# Mutating a nanobody against a Paenibacillus DUF2642 domain-containing protein

The target was a DUF2642 domain-containing protein from Paenibacillus, or possibly one domain of it.

Target sequence: MQPNMQASMQPNMPPHMQPHMHHKPLVVHPVDHCVVETLKSLIGKCVLLETTRGKVEGIVCDCKPDHVILQCRGKNFYVRIFEIVWIMPE

Starting nanobody, numbered sequentially along the chain: EVQVVESGGGLVQPGGSLRLSCAASGFTITNVYNHIAWYRQAPGNQHERVAIITSGGTTYYPDSVKGRFTISRDNAKNTGYLQMNSLKSEDTAVYYCARILVDIDIGERYDYWGQGTQVTVSS

Co-folded model of the target and the binder:
């Protein structure tokens, strides 16, 4: 888990929109549906991914809403979809 | 010897339904991602993957069949199924089941195919 406060700019936004919640906070988990569908279409195929931390190459073995599993030479890479910059099918 | 055998094809009227089965046996490796996929080929066309289901239960369908076809699996019987509803004449093809295994220890991919089952959608 990278530090979320020292490495990023704070959003210049109005106060949180949910001071009026009556039960519990609304939790939102954005899903990049188009990227997920693209990765699902590539299950079983070899891809090269550019991530924010470098490239990884492997066979797409599964894709969940928040990460994709690549198998590369006996290693599983659980790549967060949020960290993917581009996908290159081979 | 690995065997992959499709069944359930046949002749059906437009709007009808069929359920295809894909039985498999003989796999010797056990630490794998084990995916079941269905492909189809009509004369003069390239193979089209119409459904895949991963070991983890993730499914994918191309737009041509999405909402009409449903893939499922019964791991206890080592059998996959393709439920095809609202069939159209353009669904006429030979349907092939593929077993796609990716070895978790070494990362090698192994594909095993059946011989195919004919699906004909005609009045």
């Amino acid at each position: 888990m990278q530090p979320n406060m020292q490495a990023s700019m704070q959003p210049n936004m109005p106060p949180h929109m949910q001071p009026h919640m009556h039960h519990k906070p609304l939790v939102v988990h954005p899903v990049d549906h188009c990227v997920v569908e693209t990765l699902k279409s590539l299950i079983g195929k070899c891809v090269l991914l550019e991530t924010t931390r470098g490239k990884v190459e492997g066979i797409v073995c599964d894709c969940k809403p928040d990460h994709v599993i690549l198998q590369c030479r006996g290693k599983n890479f659980y790549v967060r979809i949020f960290e993917i910059v581009w996908i290159m099918p081979e | 010897e690995v065997q992959v055998v499709e069944s359930g094809g046949g002749l059906v009227q437009p709007g009808g339904s069929l359920r295809l089965s894909c039985a498999a046996s003989g796999f010797t490796i056990t630490n794998v991602y084990n995916h079941i996929a269905w492909y189809r080929q009509a004369p003069g066309n390239q193979h089209e993957r119409v459904a895949i289901i991963t070991s983890g239960g993730t499914t994918y369908y191309p737009d041509s069949v999405k909402g009409r076809f449903t893939i499922s699996r019964d791991n206890a019987k080592n059998t996959g199924y393709l439920q095809m509803n609202s069939l159209k004449s353009e669904d006429t093809a030979v349907y092939y089941c593929a077993r796609i295994l990716v070895d978790i220890d070494i990362g090698e991919r192994y594909d095993y195919w059946g011989q195919g089952t004919q699906v004909t959608v005609s009045s």

All structures and binding effects described here were computed, and none was measured experimentally.

## I106T

Basically, I106T pushed predicted binding downward. In the nanobody's CDR3, Ile106 had only grazed the target loop at Arg73 and Gly74. Thr106 formed a backbone-to-backbone hydrogen bond with Gly74, and the backbone of binder Asp103 gained one to target Gln71. These added bonds did not explain the decline. The starting design remained the parent, the best design so far and the basis for further mutation.

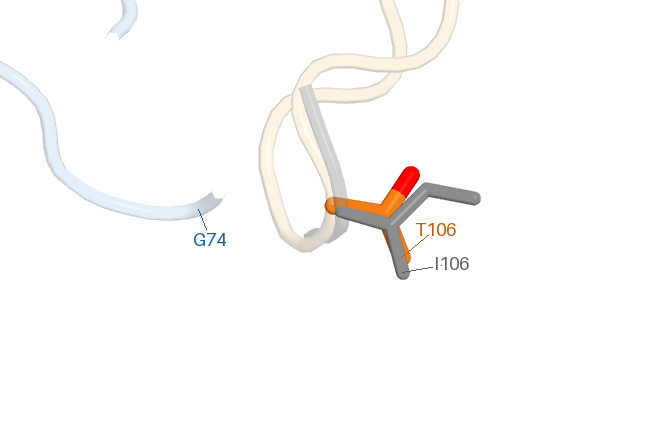
I106T beside target Gly74, with the old side chain in gray, the new one in orange and the target in blue. Here and below, any dashes link polar atoms that lie close in one sampled model; a bond that most other predictions lack is treated as absent in the text.

## V102I

For predicted binding to the target, V102I was beneficial. Val102 in CDR3 had rested against the target's strand residues Ile59, Cys61 and Gln71, and isoleucine kept the same partners. Its extra carbon may have filled this largely nonpolar patch more completely while preserving valine's branched shape. The variant became the parent.

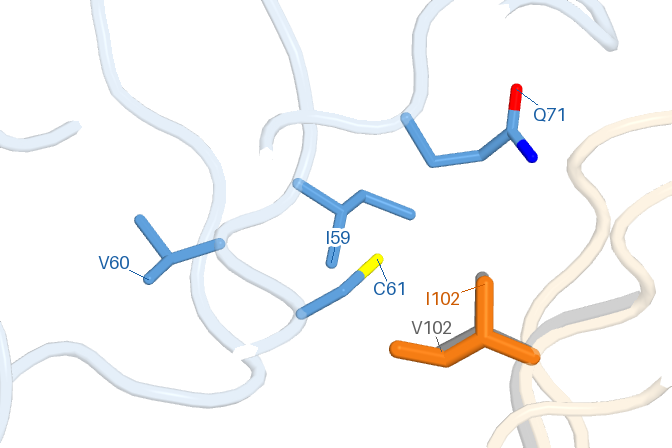
V102I with target Ile59, Val60, Cys61 and Gln71.

## T58L

The T58L variant's predicted affinity sank far below the parent's. Thr58 in CDR2 had lain against target Lys40 and hydrogen-bonded to Asp62 and Lys64. With leucine, the nanobody could not be placed reliably on the target. Leucine is larger and has no hydroxyl, so crowding or lost hydrogen bonds could have been responsible. Thr58 was kept.

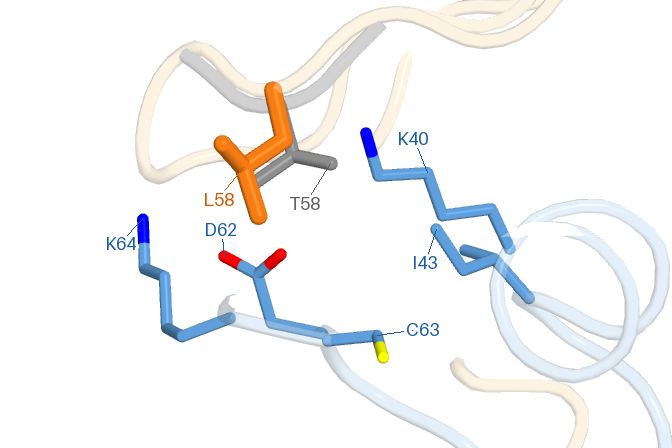
T58L laid onto the parent's pose, with target Lys40, Ile43, Asp62 and Lys64.

## H35L

The takeaway for H35L was that predicted binding improved. His35 in CDR1 had hydrogen-bonded to the backbone of target Cys61, whereas leucine only brushed Ile43, Gly44 and Cys61. Binder Tyr33 gained contact with target Ile69, and binder Arg109 shifted its packing from target Gly44 to Ile59.

Histidine's bond may not have repaid the cost of taking a polar ring out of water, or the benefit may have come through the neighbors' adjustments. Leu35 was carried forward.

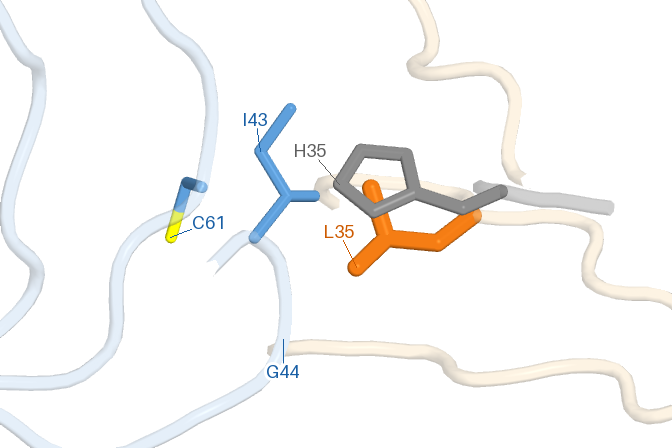
H35L with target Ile43, Gly44 and Cys61.

## R109I

R109I pushed modelled binding sharply downward. Arg109 in CDR3 had both leaned on target Ile59 and hydrogen-bonded to the backbone of Gly44. Isoleucine preserved only the Ile59 contact, the pose shifted, and binder Tyr33 lost touch with target Ile69. Arginine's long reach and polar tip probably helped hold the nanobody in position, and it was retained.

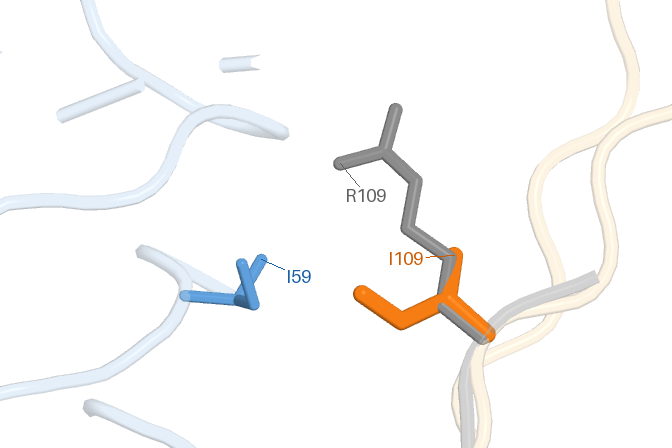
R109I near target Ile59, with the parent laid onto the new pose.

## I106T+G107S+D111T

For binding to the target, I106T+G107S+D111T was predicted to be beneficial. All three mutations lay in CDR3. Gly107 had scarcely reached target Gln71 and Gly74, but serine nestled against Gln71 and Cys72, hydrogen-bonding to Gln71 and to the backbone of Cys72, Arg73 and Gly74. Binder residue 106 still only skimmed the target loop, and residue 111 had no stable contact before or after.

Binder Tyr33 traded target Ile69 for Gln71, while binder Gly56 and Thr58 lost hydrogen bonds to target Lys64 and Cys63, respectively. Ser107 made the most conspicuous new contacts, although this variant alone could not apportion credit. All three mutations entered the parent.

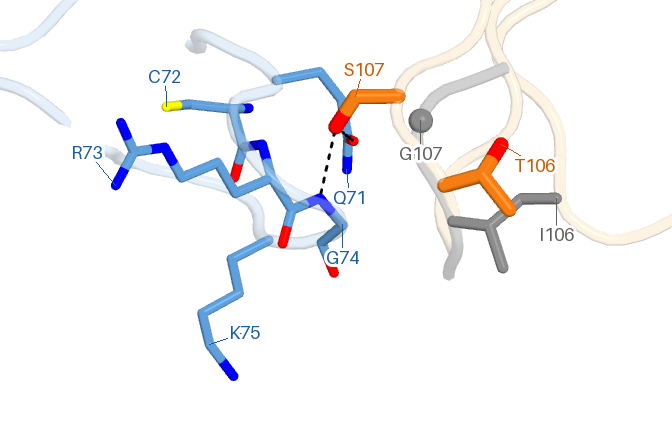
G107S and I106T with the target stretch from Gln71 to Lys75.

## T54V+G56L+T58R

The expected affinity of T54V+G56L+T58R fell far below that of the parent. In CDR2, Val54 kept threonine's contacts with target Ile43 and Asp62 but lacked its hydrogen bond to Asp62. Gly56 had lightly touched target Asp62 and Lys64, while Leu56 found no lasting partner. Arg58 formed a salt bridge with Asp62 and lay along Lys64, replacing threonine's hydrogen bonds to both.

Binder Arg49 and Tyr60 also rearranged their contacts. The salt bridge apparently could not compensate for disturbing the small polar residues here, though no single mutation could be blamed. The parent was unchanged.

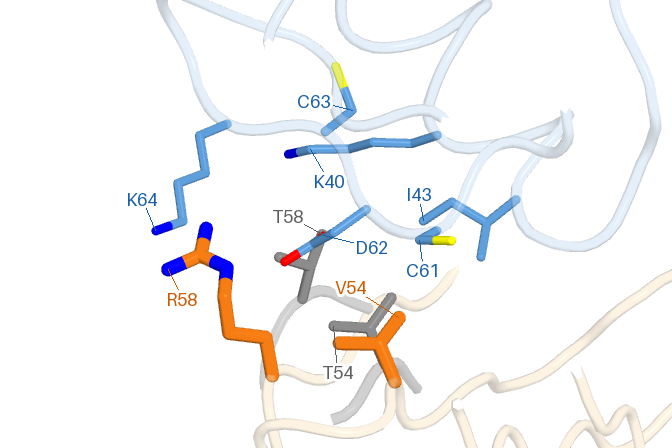
T58R and T54V with target Lys40, Ile43, Asp62 and Lys64.

## N34R+T54S+S107G

The takeaway for N34R+T54S+S107G was that computed binding deteriorated. Position 34 in CDR1 made no persistent contact as either residue. Ser54 kept the hydrogen bond to target Asp62 but lost threonine's contact with Ile43, and Gly107 gave up serine's bonds to the target stretch from Gln71 to Gly74. The salt bridge from framework Lys66 to target Glu37 also disappeared. Any of these losses could have contributed, and the variant was dropped.

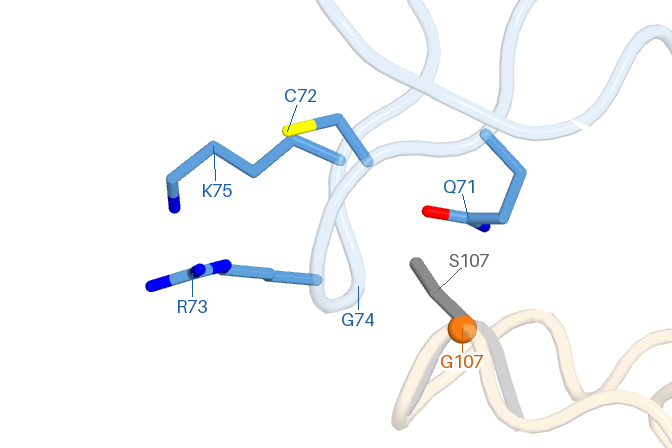
S107G from N34R+T54S+S107G, with target Gln71 through Lys75.

## L35H+T54S+S107G

Basically, L35H+T54S+S107G moved predicted binding downward. His35 recovered its bond to the backbone of target Cys61, and Ser54 this time held both the contact with target Ile43 and the bond to Asp62. Gly107 again lacked serine's hydrogen bonds, while binder Tyr33 no longer lay against target Gln71 and Asn76. T54S and S107G were common to this variant and the previous one, so their effects remained entangled. None of the mutations was kept.

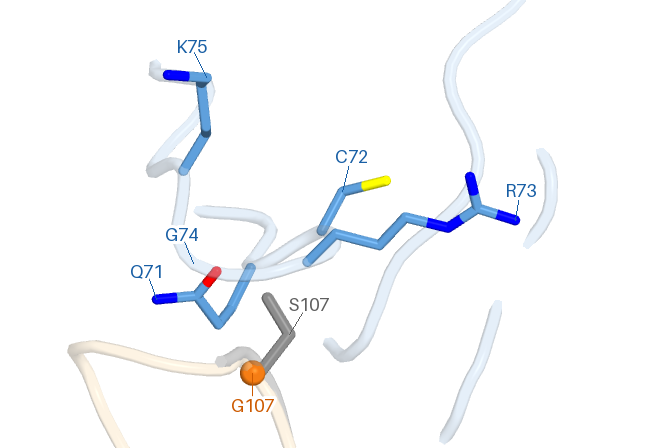
S107G from L35H+T54S+S107G, with target Gln71 through Lys75.

## S107G

For modelled binding to the target, S107G alone was harmful. Glycine made only glancing contact with target Ile59, Gln71 and Gly74, and binder Tyr33 drew away from Gln71. New backbone hydrogen bonds from binder Gly56, Asp103 and Thr106 apparently did not make up for those serine had supplied. This reversion isolated a contribution from Ser107, which stayed in the parent.

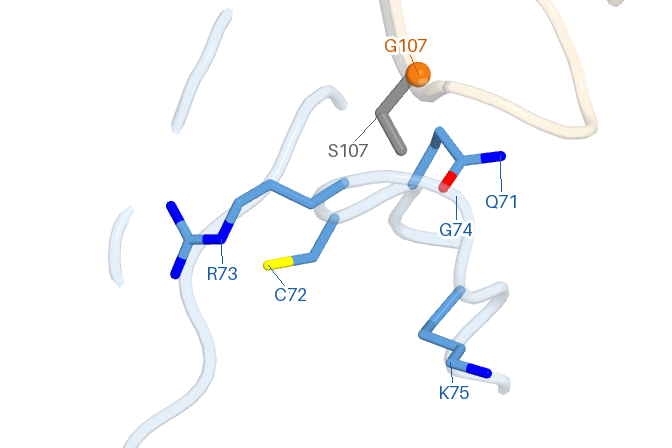
S107G alone, with target Gln71 through Lys75.

## S107Q

The S107Q variant's predicted affinity dropped far below the parent's. Glutamine lay against target Gln71, Cys72 and Arg73, but of serine's hydrogen bonds only that to the Arg73 backbone remained. Binder Tyr33 also lost its contact with Gln71. The longer side chain probably carried its polar group past the spot where serine's hydroxyl had fitted. The variant was set aside.

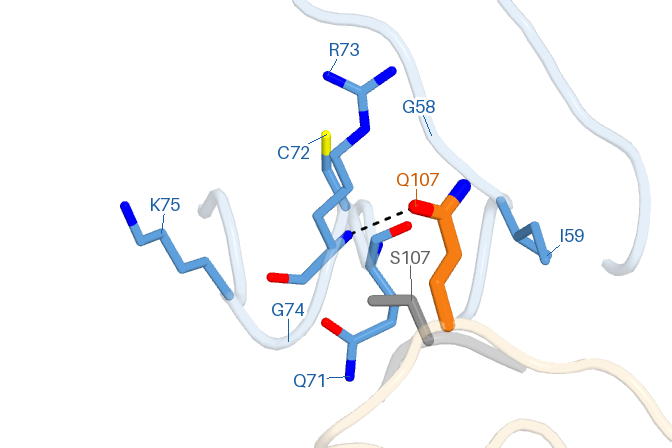
S107Q with target Gly58, Ile59 and Gln71 through Lys75.

## I104L

The takeaway for I104L was that predicted binding held about steady. Ile104 in CDR3 had hydrogen-bonded to target Gln71 through its backbone, whereas Leu104 made a packing contact with that residue. The two interactions may have been of similar value, or the exact shape of this side chain may have mattered little. The parent kept Ile104.

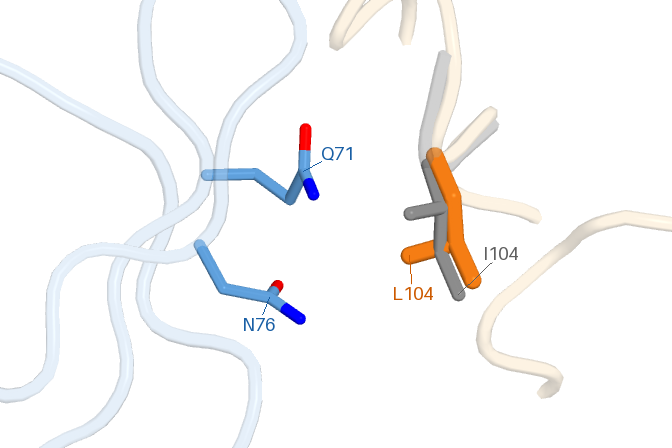
I104L with target Gln71 and Asn76.

## L35Q+I52L+T58W

L35Q+I52L+T58W drove computed binding steeply downward. In the parent, Leu35 had sat lightly against the target, Ile52 had contacted target Ile43, and Thr58 had bonded to target Asp62 and Lys64. The variant yielded no trustworthy binding arrangement, so its contacts could not be compared. Bulky tryptophan at position 58 was a plausible cause given T58L, but the other mutations could not be cleared. All three were discarded.

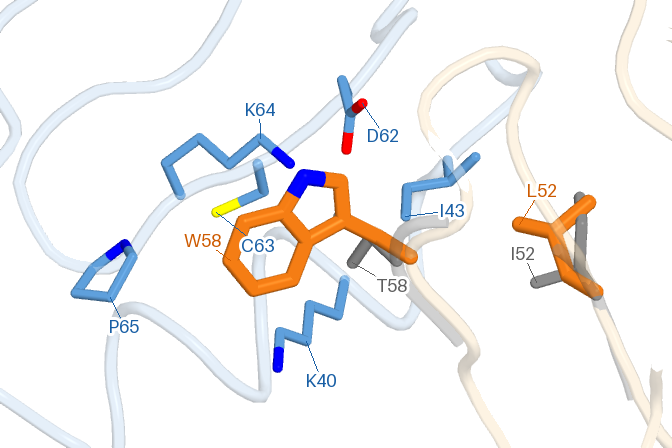
T58W and I52L laid onto the parent's pose, with target Lys40, Ile43 and Asp62 through Pro65.

## Y60K

For binding to the target, Y60K was predicted to be very harmful. Tyr60 in CDR2 had rested on the target helix at Lys40 and Ser41, and lysine found no stable contact. Binder Lys66 lost its salt bridge to target Glu37, and binder Ile104 lost its bond to target Gln71. A flexible, positive side chain was probably a poor substitute for a broad ring beside the target's own lysine. Tyr60 was retained.

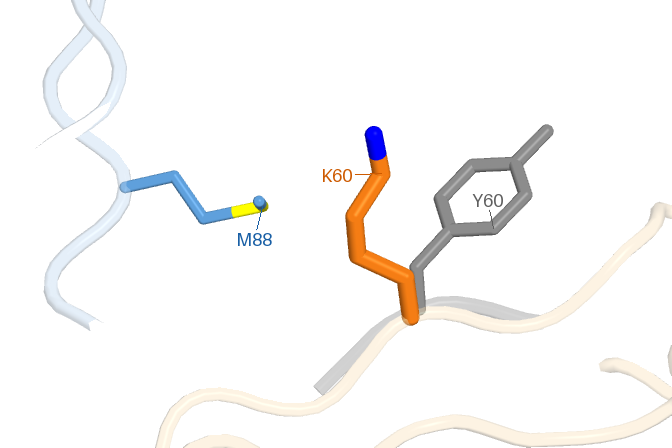
Y60K with target Met88, the parent laid onto the new pose.

## S107T

The S107T variant's modelled affinity sank far below the parent's. Threonine touched target Gln71, Cys72 and Arg73 but made none of serine's hydrogen bonds, and binder Arg109 lost contact with target Ile59. Having a hydroxyl was therefore not sufficient: the added methyl group likely kept it from orienting toward the target backbone. The parent stood.

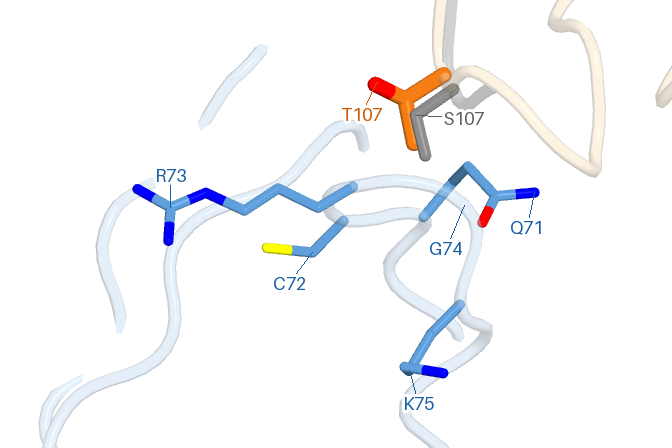
S107T with target Gln71 through Lys75.

## I52W

The takeaway for I52W was that predicted binding deteriorated severely. Ile52 in CDR2 had sat against target Ile43. Tryptophan kept that partner, reached Ser41 and hydrogen-bonded to the backbone of Lys40. However, binder Lys66 lost its salt bridge with target Glu37, and binder Arg109 came off target Ile59. Accommodating the large ring may have strained the wider interface, and the mutation was not adopted.

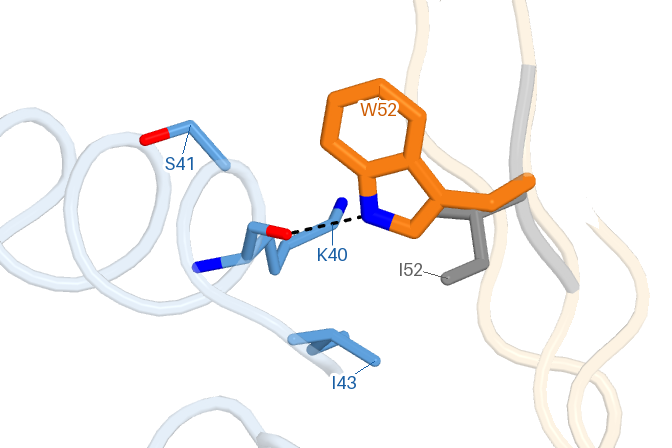
I52W with target Lys40, Ser41 and Ile43.

## S107D

Basically, S107D pushed expected binding far downward. Aspartate lost serine's hydrogen bonds and only skirted target Ile59, Gln71, Arg73 and Gly74. Binder Tyr33 left Gln71, although binder Gly56, Asp103 and Thr106 gained backbone bonds. A carboxylate cannot donate hydrogen bonds and is costly to bury, which probably made it unsuitable against this stretch of backbone. Ser107 was kept.

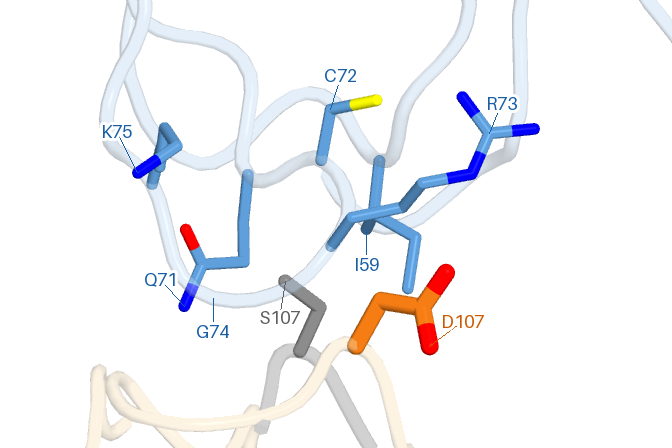
S107D with target Ile59 and Gln71 through Lys75.

## H35L+V102I+I106T+G107S+D111T

The best design overall carried these five mutations. It was predicted to bind far better than the starting nanobody, and its interface was modelled with confidence.

Final sequence: EVQVVESGGGLVQPGGSLRLSCAASGFTITNVYNLIAWYRQAPGNQHERVAIITSGGTTYYPDSVKGRFTISRDNAKNTGYLQMNSLKSEDTAVYYCARILIDIDTSERYTYWGQGTQVTVSS

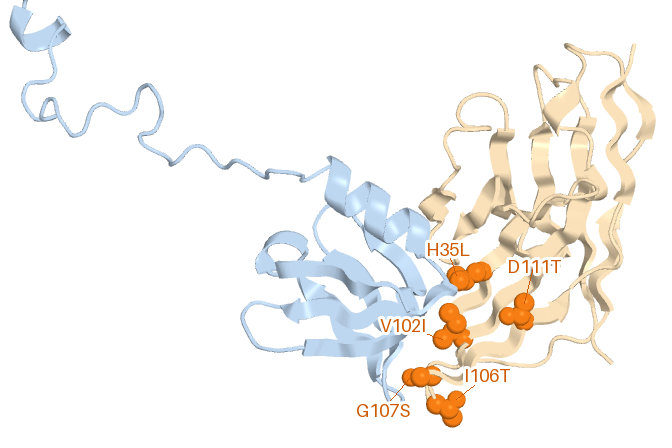
The final complex, with the target in pale blue, the binder in pale orange and side chains that differ from the start as orange spheres.

## What the predictions favored

Against the target stretch from Gln71 to Gly74, the predictions favored a small, unbranched hydrogen-bond donor at binder position 107. Serine was best, glycine was worse, and glutamine, threonine and aspartate were far worse, suggesting that an ill-fitting side chain cost more than an absent one. The accompanying Thr106 and Thr111 had no demonstrated benefit of their own.

Around target Ile43, Ile59 and Cys61, the predictions favored medium-sized aliphatic residues on the binder: isoleucine over valine at 102, leucine over histidine at 35, and isoleucine over tryptophan at 52. Position 104 accepted either isoleucine or leucine. They also favored keeping the compact, polar Thr58 by target Asp62 and Lys64, aromatic Tyr60 on the target helix, and the long Arg109 reaching the backbone of target Gly44. Binder Tyr33, Thr54 and framework Arg49 and Lys66 completed the interface but were never mutated alone.

The changes to avoid were added bulk at binder positions 52, 58 and 107, lysine in place of the ring at 60, and a short nonpolar side chain at 109. A new hydrogen bond or salt bridge was not by itself a sign of better predicted binding.